# Mutational analysis of a minibinder against centriolar satellite-associated tubulin polyglutamylase complex regulator 1

The starting design was a 77-residue minibinder that laid its second and third helices against centriolar satellite-associated tubulin polyglutamylase complex regulator 1. Nothing was measured experimentally; all structures and all effects on binding were computed.

Target sequence: MCTKMNPDRFNPTLSVDEYLAETNVLFYLNDAVTQLLEHKEEYTQFGIVRYFAEYFSSVKNGNHVLFREFGYIKATAHNRASFIRVLWRCFRQIGKNGDLLAMLEYSSLLQLLCPDFPVEMVQHAARSDLA

Starting design: DIEEALEELLELAKEIKKKIEKKDVSINDIFALFFAFQKYMREARKNGNDGDEADEIEDEVEELLIKAWDVIFEKAS

Folding the sequences together gives this model.
């Protein structure tokens, strides 16, 4: 890890450490490399440059959190916001057809998108008694 | 009717804002807000009132969801 970067080069009001904490760039670079190495044959058949471009595009649009583990989803503020926005989009898309989801269907969708979501949190939500 | 659904949604949002300040919001509050909003939008569509006012309410609900969600994960970390 290089720690000799000039803080003024990126943002004169942020130190290097503040910039790294605010952007989470090292977290996403590490995840991108980890995913590449775990799925090398799938991701590199179209080229490494394209892989990284698509990875960071997914981070930007928030779809990088789909079907990821709970620990990943909660790891950064951006990941947490991305996940609730995905849920919100799903619920709005279903609702466009005039359908109302039952409260248990909300929890089922949550667990579909994140299968290891803590059960105790989901169980409390499922007991909602909205008539 | 649309006025009842909107009043219910706004009252729930007010309650959830108080819970956010107290760090006492849960997934149940998230789902309740989803349901209240869907009920409002169903009524708004029936009455043709899904224009600018509904868009503003949608944006406010989304912002509130993000704040509530972040508090929930603070407690889980």
């Amino acid at each position: 890890m290089c720690t000799k970067m000039n803080p003024d080069r990126f943002n004169p009001t942020l130190s290097v450490d503040e910039y790294l904490a605010e952007t989470n760039v090292l977290f996403y670079l590490n995840d991108a490399v980890t995913q590449l190495l775990e799925h090398k044959e799938e991701y590199t058949q179209f080229g490494i440059v394209r892989y990284f471009a698509e990875y960071f595009s997914s981070v930007k649009n928030g779809n990088h959190v789909l079907f990821r583990e709970f620990g990943y989803i909660k790891a950064t503020a951006h990941n947490r916001a991305s996940f609730i926005r995905v849920l919100w989009r799903c619920f709005r898309q279903i609702g466009k057809n005039g359908d109302l989801l039952a409260m248990l269907e909300y929890s089922s969708l949550l667990q579909l998108l994140c299968p290891d979501f803590p059960v105790e949190m989901v169980q409390h939500a499922a007991r909602s008694d909205l008539a | 009717d649309i006025e009842e659904a909107l009043e219910e949604l706004l009252e729930l949002a007010k309650e959830i804002k108080k819970k956010i300040e107290k760090k006492d919001v849960s997934i149940n509050d998230i789902f309740a807000l989803f349901f209240a909003f869907q009920k409002y939008m169903r009524e708004a569509r029936k009455n043709g009132n899904d224009g600018d006012e509904a868009d503003e309410i949608e944006d406010e609900v989304e912002e509130l969801l993000i704040k509530a969600w972040d508090v929930i994960f603070e407690k889980a970390s």

Below, target residues are labelled as such, and all others belong to the binder. On helix 2, I27, F31, F34 and F35 covered a largely hydrophobic surface that included target W88, F91, Y106 and F117, while Q38 formed hydrogen bonds nearby. On helix 3, W69 lay among target R80, F83, I84 and F117, and E58, E62 and D70 formed salt bridges with target R92, R85 and R80, respectively. Each mutant was built on, and compared with, the best design so far, termed the incumbent.

## N28R+K39E

This mutant was predicted to bind on par with the incumbent. Both positions lay at the margin of the interface on helix 2. R28 rested on target A125, which the asparagine had only grazed, and E39 gave up a faint contact with target L100. Neither mutation was carried forward.

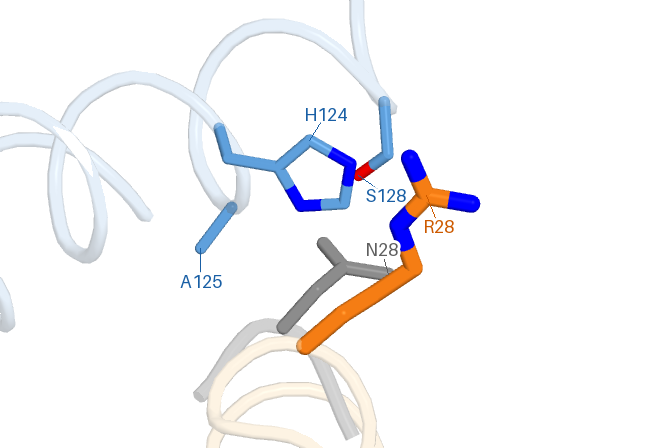
N28R near target H124, A125 and S128, with the old side chain in gray, the new one in orange and target residues in blue. Dashes in these pictures mark polar contacts in a single prediction; the discussion ignores those that don't recur across predictions.

## F34W+R45L

F34W+R45L appeared detrimental to predicted binding and was discarded. W34 reached the same partners as the smaller phenylalanine, target W88, F91 and Y106, whereas L45 could not replace the arginine's hydrogen bond to the backbone of target G95. W69 also lost its bond to the backbone of target R80. Added bulk, lost polar contacts or both may have been responsible.

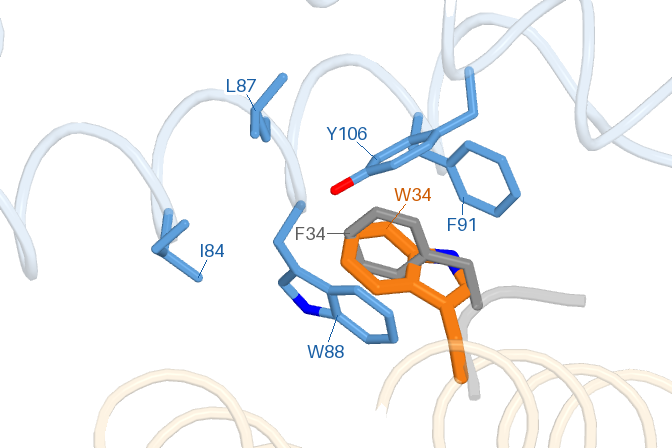
F34W among target W88, F91 and Y106.

## I27M+E62R+F73V

The computed effect of I27M+E62R+F73V was a reduction in binding, so the incumbent stood. R62 replaced a salt bridge to target R85 with a close approach of positive charges, a plausible penalty. However, M27 also sat more loosely than the isoleucine, and V73 kept target K74 and R80 but lost target F70, so the cause was not isolated.

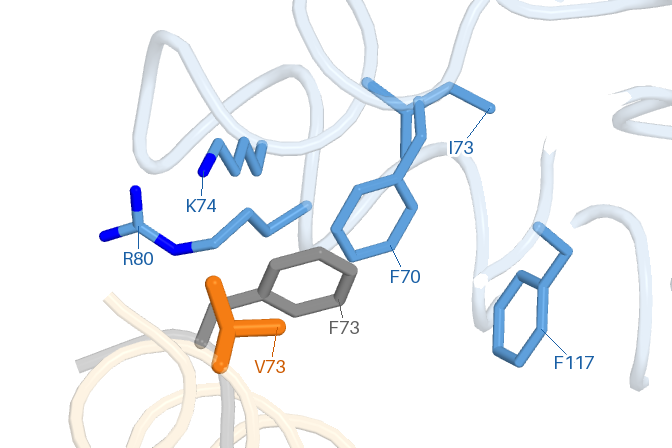
F73V beside target F70, K74 and R80.

## R45T+W69Y

R45T+W69Y was predicted to strongly disfavor complex formation and was rejected. The mutant could not be placed reliably on the target, leaving its contacts unknown. R45 and W69 had hydrogen-bonded to the backbone of target G95 and R80, respectively. Threonine may have been too short, and tyrosine a poor match for the site occupied by the broad indole ring.

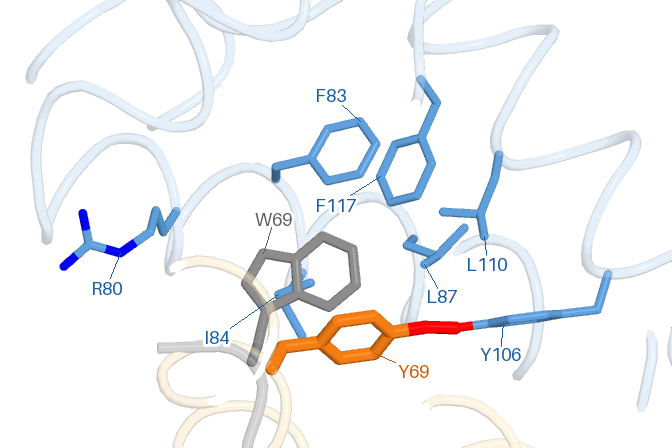
W69Y with target R80, F83, I84 and F117.

## Q38Y+W69F

Introduced into the incumbent, Q38Y+W69F severely impaired modelled binding and was not kept. Y38 leaned on target F91 but lacked the glutamine's hydrogen bonds to target Y106 and the backbone of target L101. F69, which has no ring NH to donate, retained target F83 and I84 but lost target R80 and F117. Aromatic packing apparently did not make up for these losses.

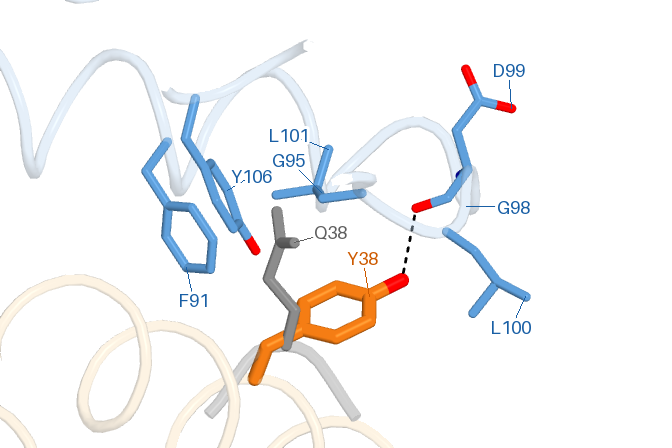
Q38Y near target F91, L100, L101 and Y106.

## N28Q+F31L

With N28Q+F31L, the design was predicted to be a much poorer binder, and the incumbent remained. Q28 stayed peripheral. L31 still met target M103 and Y106 but no longer reached target S107, L110 or A125, and W69 disengaged from target R80. The smaller side chain may have underfilled its site and altered how the binder was seated.

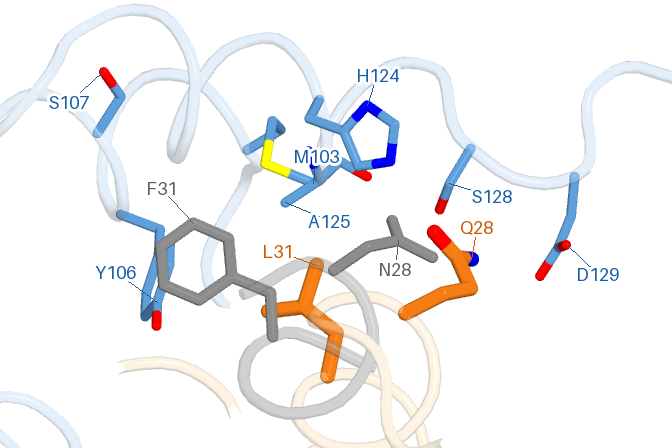
F31L and N28Q with target M103, Y106, A125 and S128.

## V61W+W69R

V61W+W69R appeared highly detrimental to computed binding and was dropped. No dependable arrangement of the complex emerged. Tryptophan at position 61 may have crowded target W88, against which the valine had fitted, while R69 would have brought a charge into the nonpolar surroundings of target F83, I84 and F117.

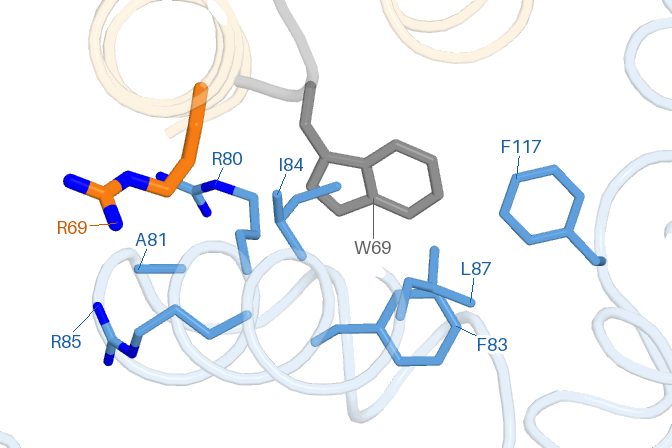
W69R with target R80, F83, I84 and F117.

## F31Q+F35A+L65H

Judged against the incumbent, the predicted effect of F31Q+F35A+L65H was neutral, and the set was not adopted. Helix 2 lost aromatic packing, and W69 left target R80 and F83. In exchange, Q31 hydrogen-bonded to the backbone of target A125, and both H65 and W69 bonded to target Y106. New polar contacts may thus have offset the lost hydrophobic ones.

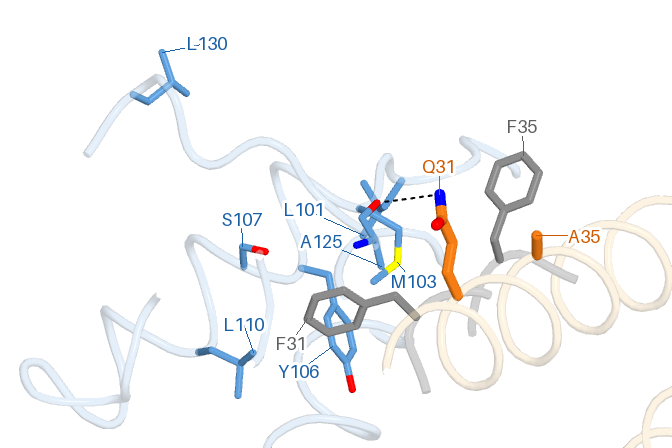
F31Q and F35A near target M103, Y106, A125 and L130.

## Q38L+K39P+E58D

Q38L+K39P+E58D was expected to disfavor complex formation and was set aside. D58 preserved the salt bridge to target R92 and hydrogen-bonded to target W88, making the other mutations likelier causes. L38 traded the glutamine's hydrogen bonds for contact with target F91, and proline, which lacks a backbone NH, may have strained helix 2.

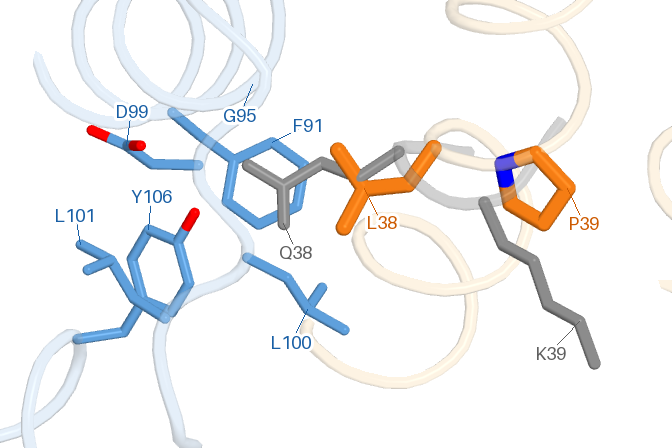
Q38L and K39P near target F91, L100, L101 and Y106.

## R42Y+F73Q

Swapped into the incumbent, R42Y+F73Q sharply weakened predicted binding and was rejected. R42 had lain against target L100, and F73 against target F70, K74 and R80. A rigid ring beside the target loop or a polar amide at position 73 could have been unfavorable, but the modelled complex was too uncertain to tell.

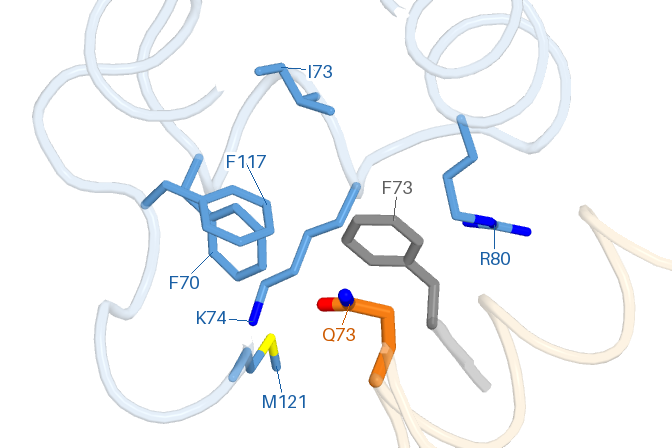
F73Q beside target F70, K74 and R80.

## F31W+Q38F+E58Q

This mutant was computed to be a poorer binder than the incumbent and was not retained. Despite its size, W31 engaged only target F91 and M103. F38 spread over target F91, R92, G95 and L100 without hydrogen bonding, and Q58 reduced the salt bridge with target R92 to a hydrogen bond. Any of these changes could have contributed.

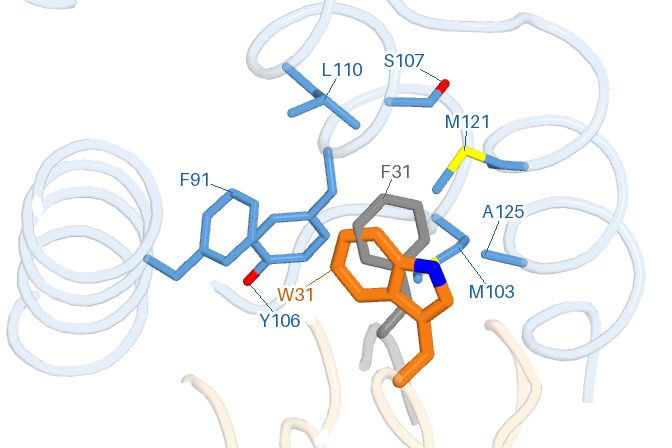
F31W with target F91, M103 and Y106.

## D70E+F73R

D70E+F73R appeared very damaging to modelled binding and was discarded. No reliable binding mode was found. E70 conserved the charge that had paired with target R80, whereas R73 introduced a cation where phenylalanine had rested on target K74 and R80. Repulsion at position 73 was therefore the more plausible explanation.

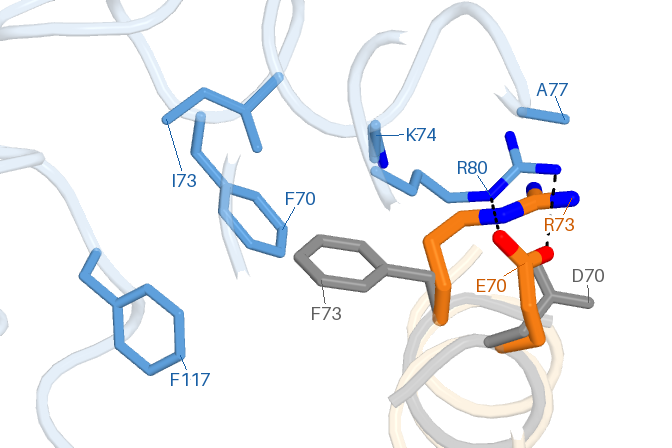
F73R and D70E near target F70, K74 and R80.

## A32F+F35M

The predicted effect of A32F+F35M was neutral, leaving the incumbent in place. F32 found no stable partner. M35 only brushed target F91, L100 and L101, giving up the phenylalanine's contacts with target Y106 and L130, while I27 picked up target Y106. This suggested that the ring at position 35 was dispensable.

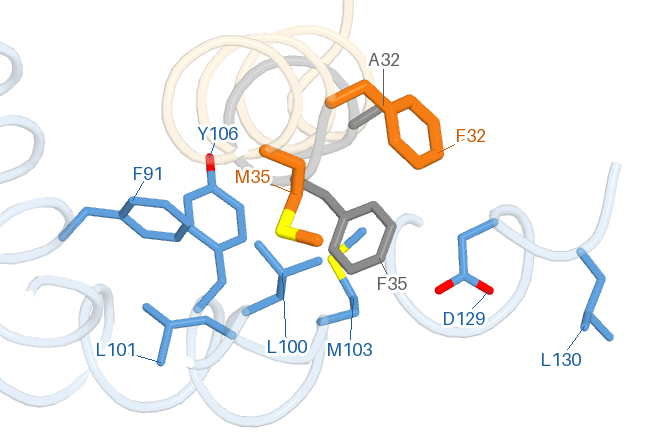
F35M and A32F with target F91, M103, Y106 and L130.

## F35L+F73R

F35L+F73R was predicted to disfavor complex formation heavily and was dropped. The binder again had no trustworthy placement. Position 35 had tolerated alanine and methionine in other combinations, and both mutants containing R73 had fared very poorly, which pointed to the positive charge near target K74 and R80.

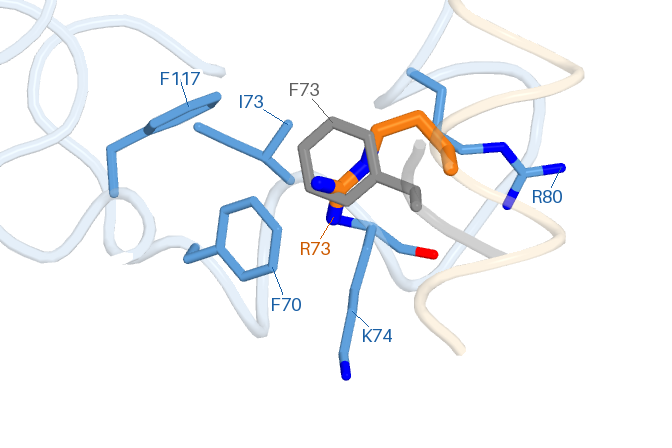
F73R beside target F70, K74 and R80.

## F34Y+D70S

Placed in the incumbent, F34Y+D70S impaired computed binding and was not kept. Y34 held target W88 and Y106 but lost target F91, and S70 forfeited the salt bridge to target R80. Neighboring W69 also separated from target R80 and F83. The missing charge pair or a hydroxyl in hydrophobic surroundings could have accounted for the decline.

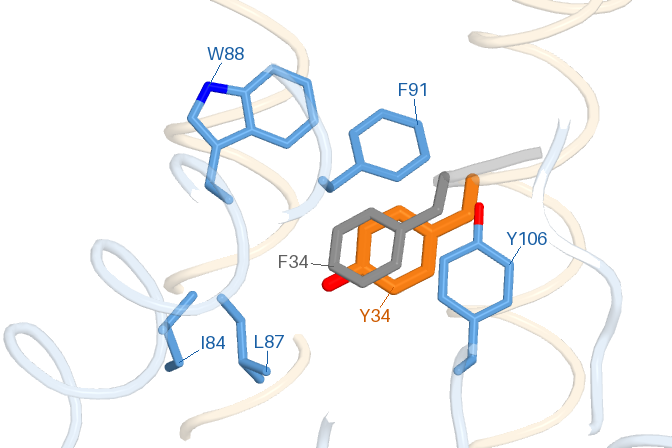
F34Y among target W88, F91 and Y106.

## F34M+F73V

With F34M+F73V, the design was predicted to be a better binder, and it became the incumbent. M34 kept target W88 and F91 and exchanged target Y106 for target L87. F31 gained target L87 and F91, although some other helix 2 packing was lost. V73 remained against target K74 and R80. Flexible methionine may have fitted this surface better than a rigid ring, but neither mutation was tested alone.

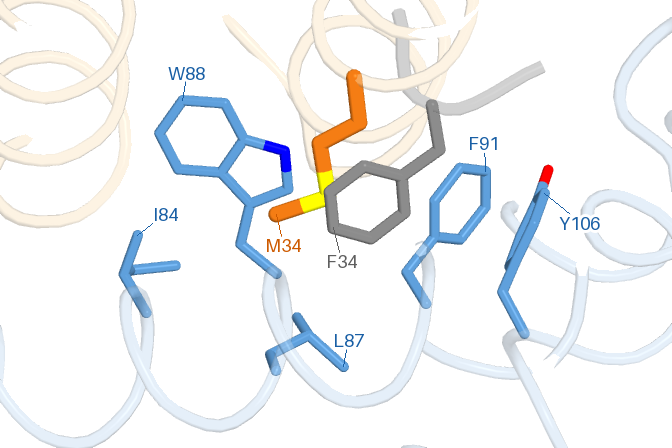
F34M among target L87, W88 and F91.

## I27K+M34I

I27K+M34I appeared strongly detrimental to predicted binding relative to the new incumbent and was rejected. The complex could not be modelled with confidence. Lysine placed a charge where isoleucine had made nonpolar contact with target A125, and the shorter, β-branched I34 may have been unable to follow methionine toward target L87.

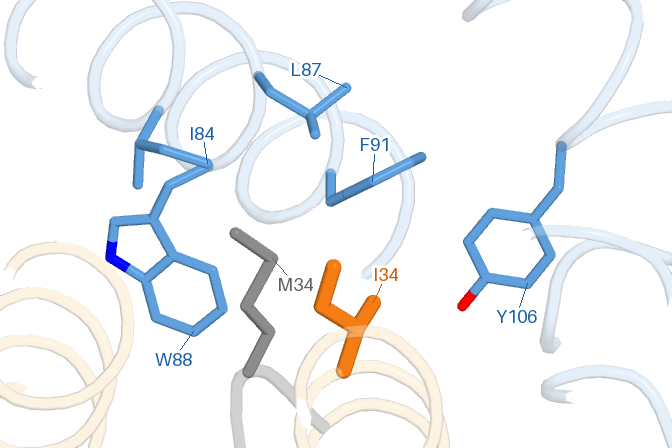
M34I among target L87, W88 and F91.

## M41E+A76Y

The computed effect of M41E+A76Y on binding was an improvement, and both mutations were carried forward. M41 had lacked a consistent partner, whereas E41 formed a salt bridge with target R92. A76 had scarcely reached target M121, whereas Y76 lay across target P118, E120 and M121. Each recruited a nearly idle position, so either or both may have helped.

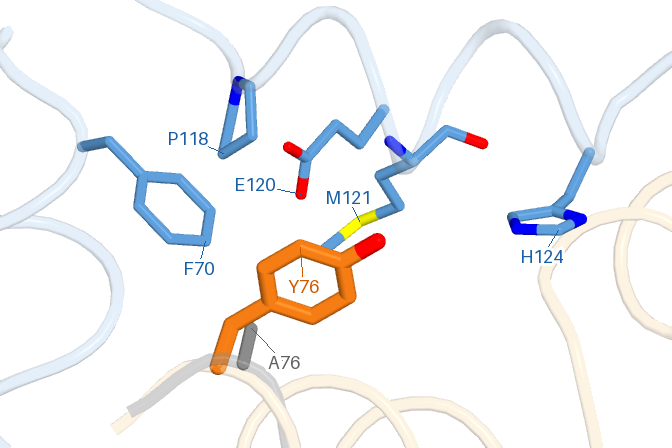
A76Y with target P118, E120 and M121.

## I27M+F35N+D70E

I27M+F35N+D70E was predicted to favor complex formation and replaced the incumbent. I27 had contacted only target M121; M27 nestled among target L110, F117, M121 and V122, with its backbone bonded to target Y106. N35 replaced a barely engaged ring, resting on target F91 and hydrogen-bonding to the backbone of target L101. E70 kept the salt bridge to target R80 and added packing against it. F31 meanwhile left target L110 and gained target L101, A102 and M103. The benefit could not be assigned to one mutation.

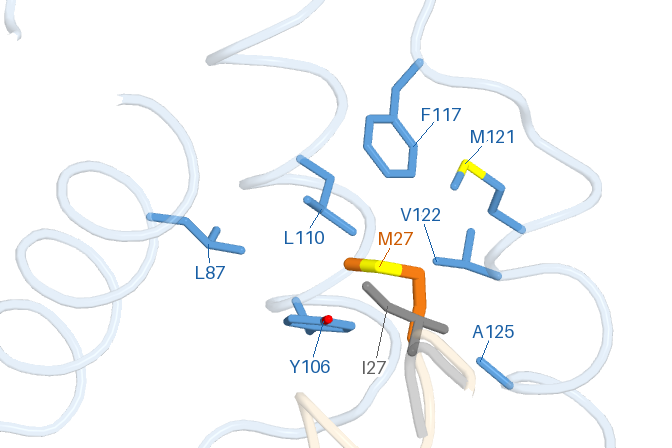
I27M with target Y106, L110, F117, M121 and V122.

## Final design: I27M+F34M+F35N+M41E+D70E+F73V+A76Y

The last incumbent was the best design overall. It was predicted to bind far better than the starting design, and its interface was modelled with confidence.

Final sequence: DIEEALEELLELAKEIKKKIEKKDVSMNDIFALMNAFQKYEREARKNGNDGDEADEIEDEVEELLIKAWEVIVEKYS

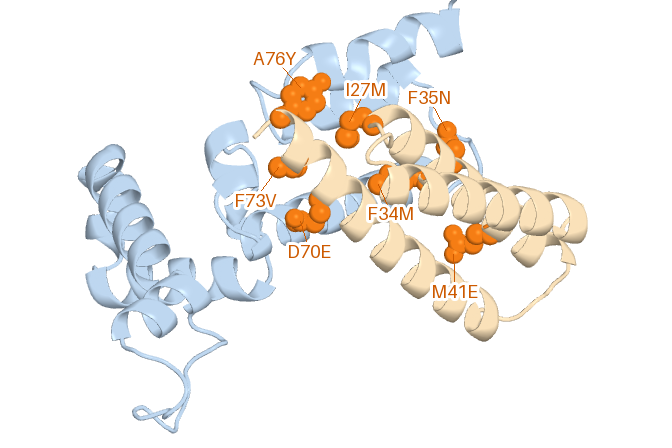
The final complex, with the target in pale blue, the binder in pale orange and side chains that differ from the start as orange spheres.

## What the predictions favored at this target

Because mutations came in groups, preferences at single positions remained inferences. The predictions favored a hydrophobic center, with flexible methionines at positions 27 and 34, phenylalanine at 31, and F37, V61 and L65 around target W88. They also favored tryptophan at 69, which combined broad packing with a hydrogen bond to the backbone of target R80; every mutant that replaced it fared far worse.

Around this center, they favored acidic side chains at 41 and 58 for target R92, at 62 for target R85 and at 70 for target R80. Amides at 35 and 38 and arginines at 42 and 45 supplied hydrogen bonds to the target backbone. A nonpolar residue suited position 73, and tyrosine at 76 extended the interface.

Features to avoid were positive charge at 27, 62, 69 or 73, larger rings or isoleucine at 34, hydrophobic replacements for Q38, and proline within helix 2. Context also mattered: I27M, D70E and F73V each appeared in a losing mutant before joining a winning one, so a poor prediction for a combination did not rule out its individual mutations.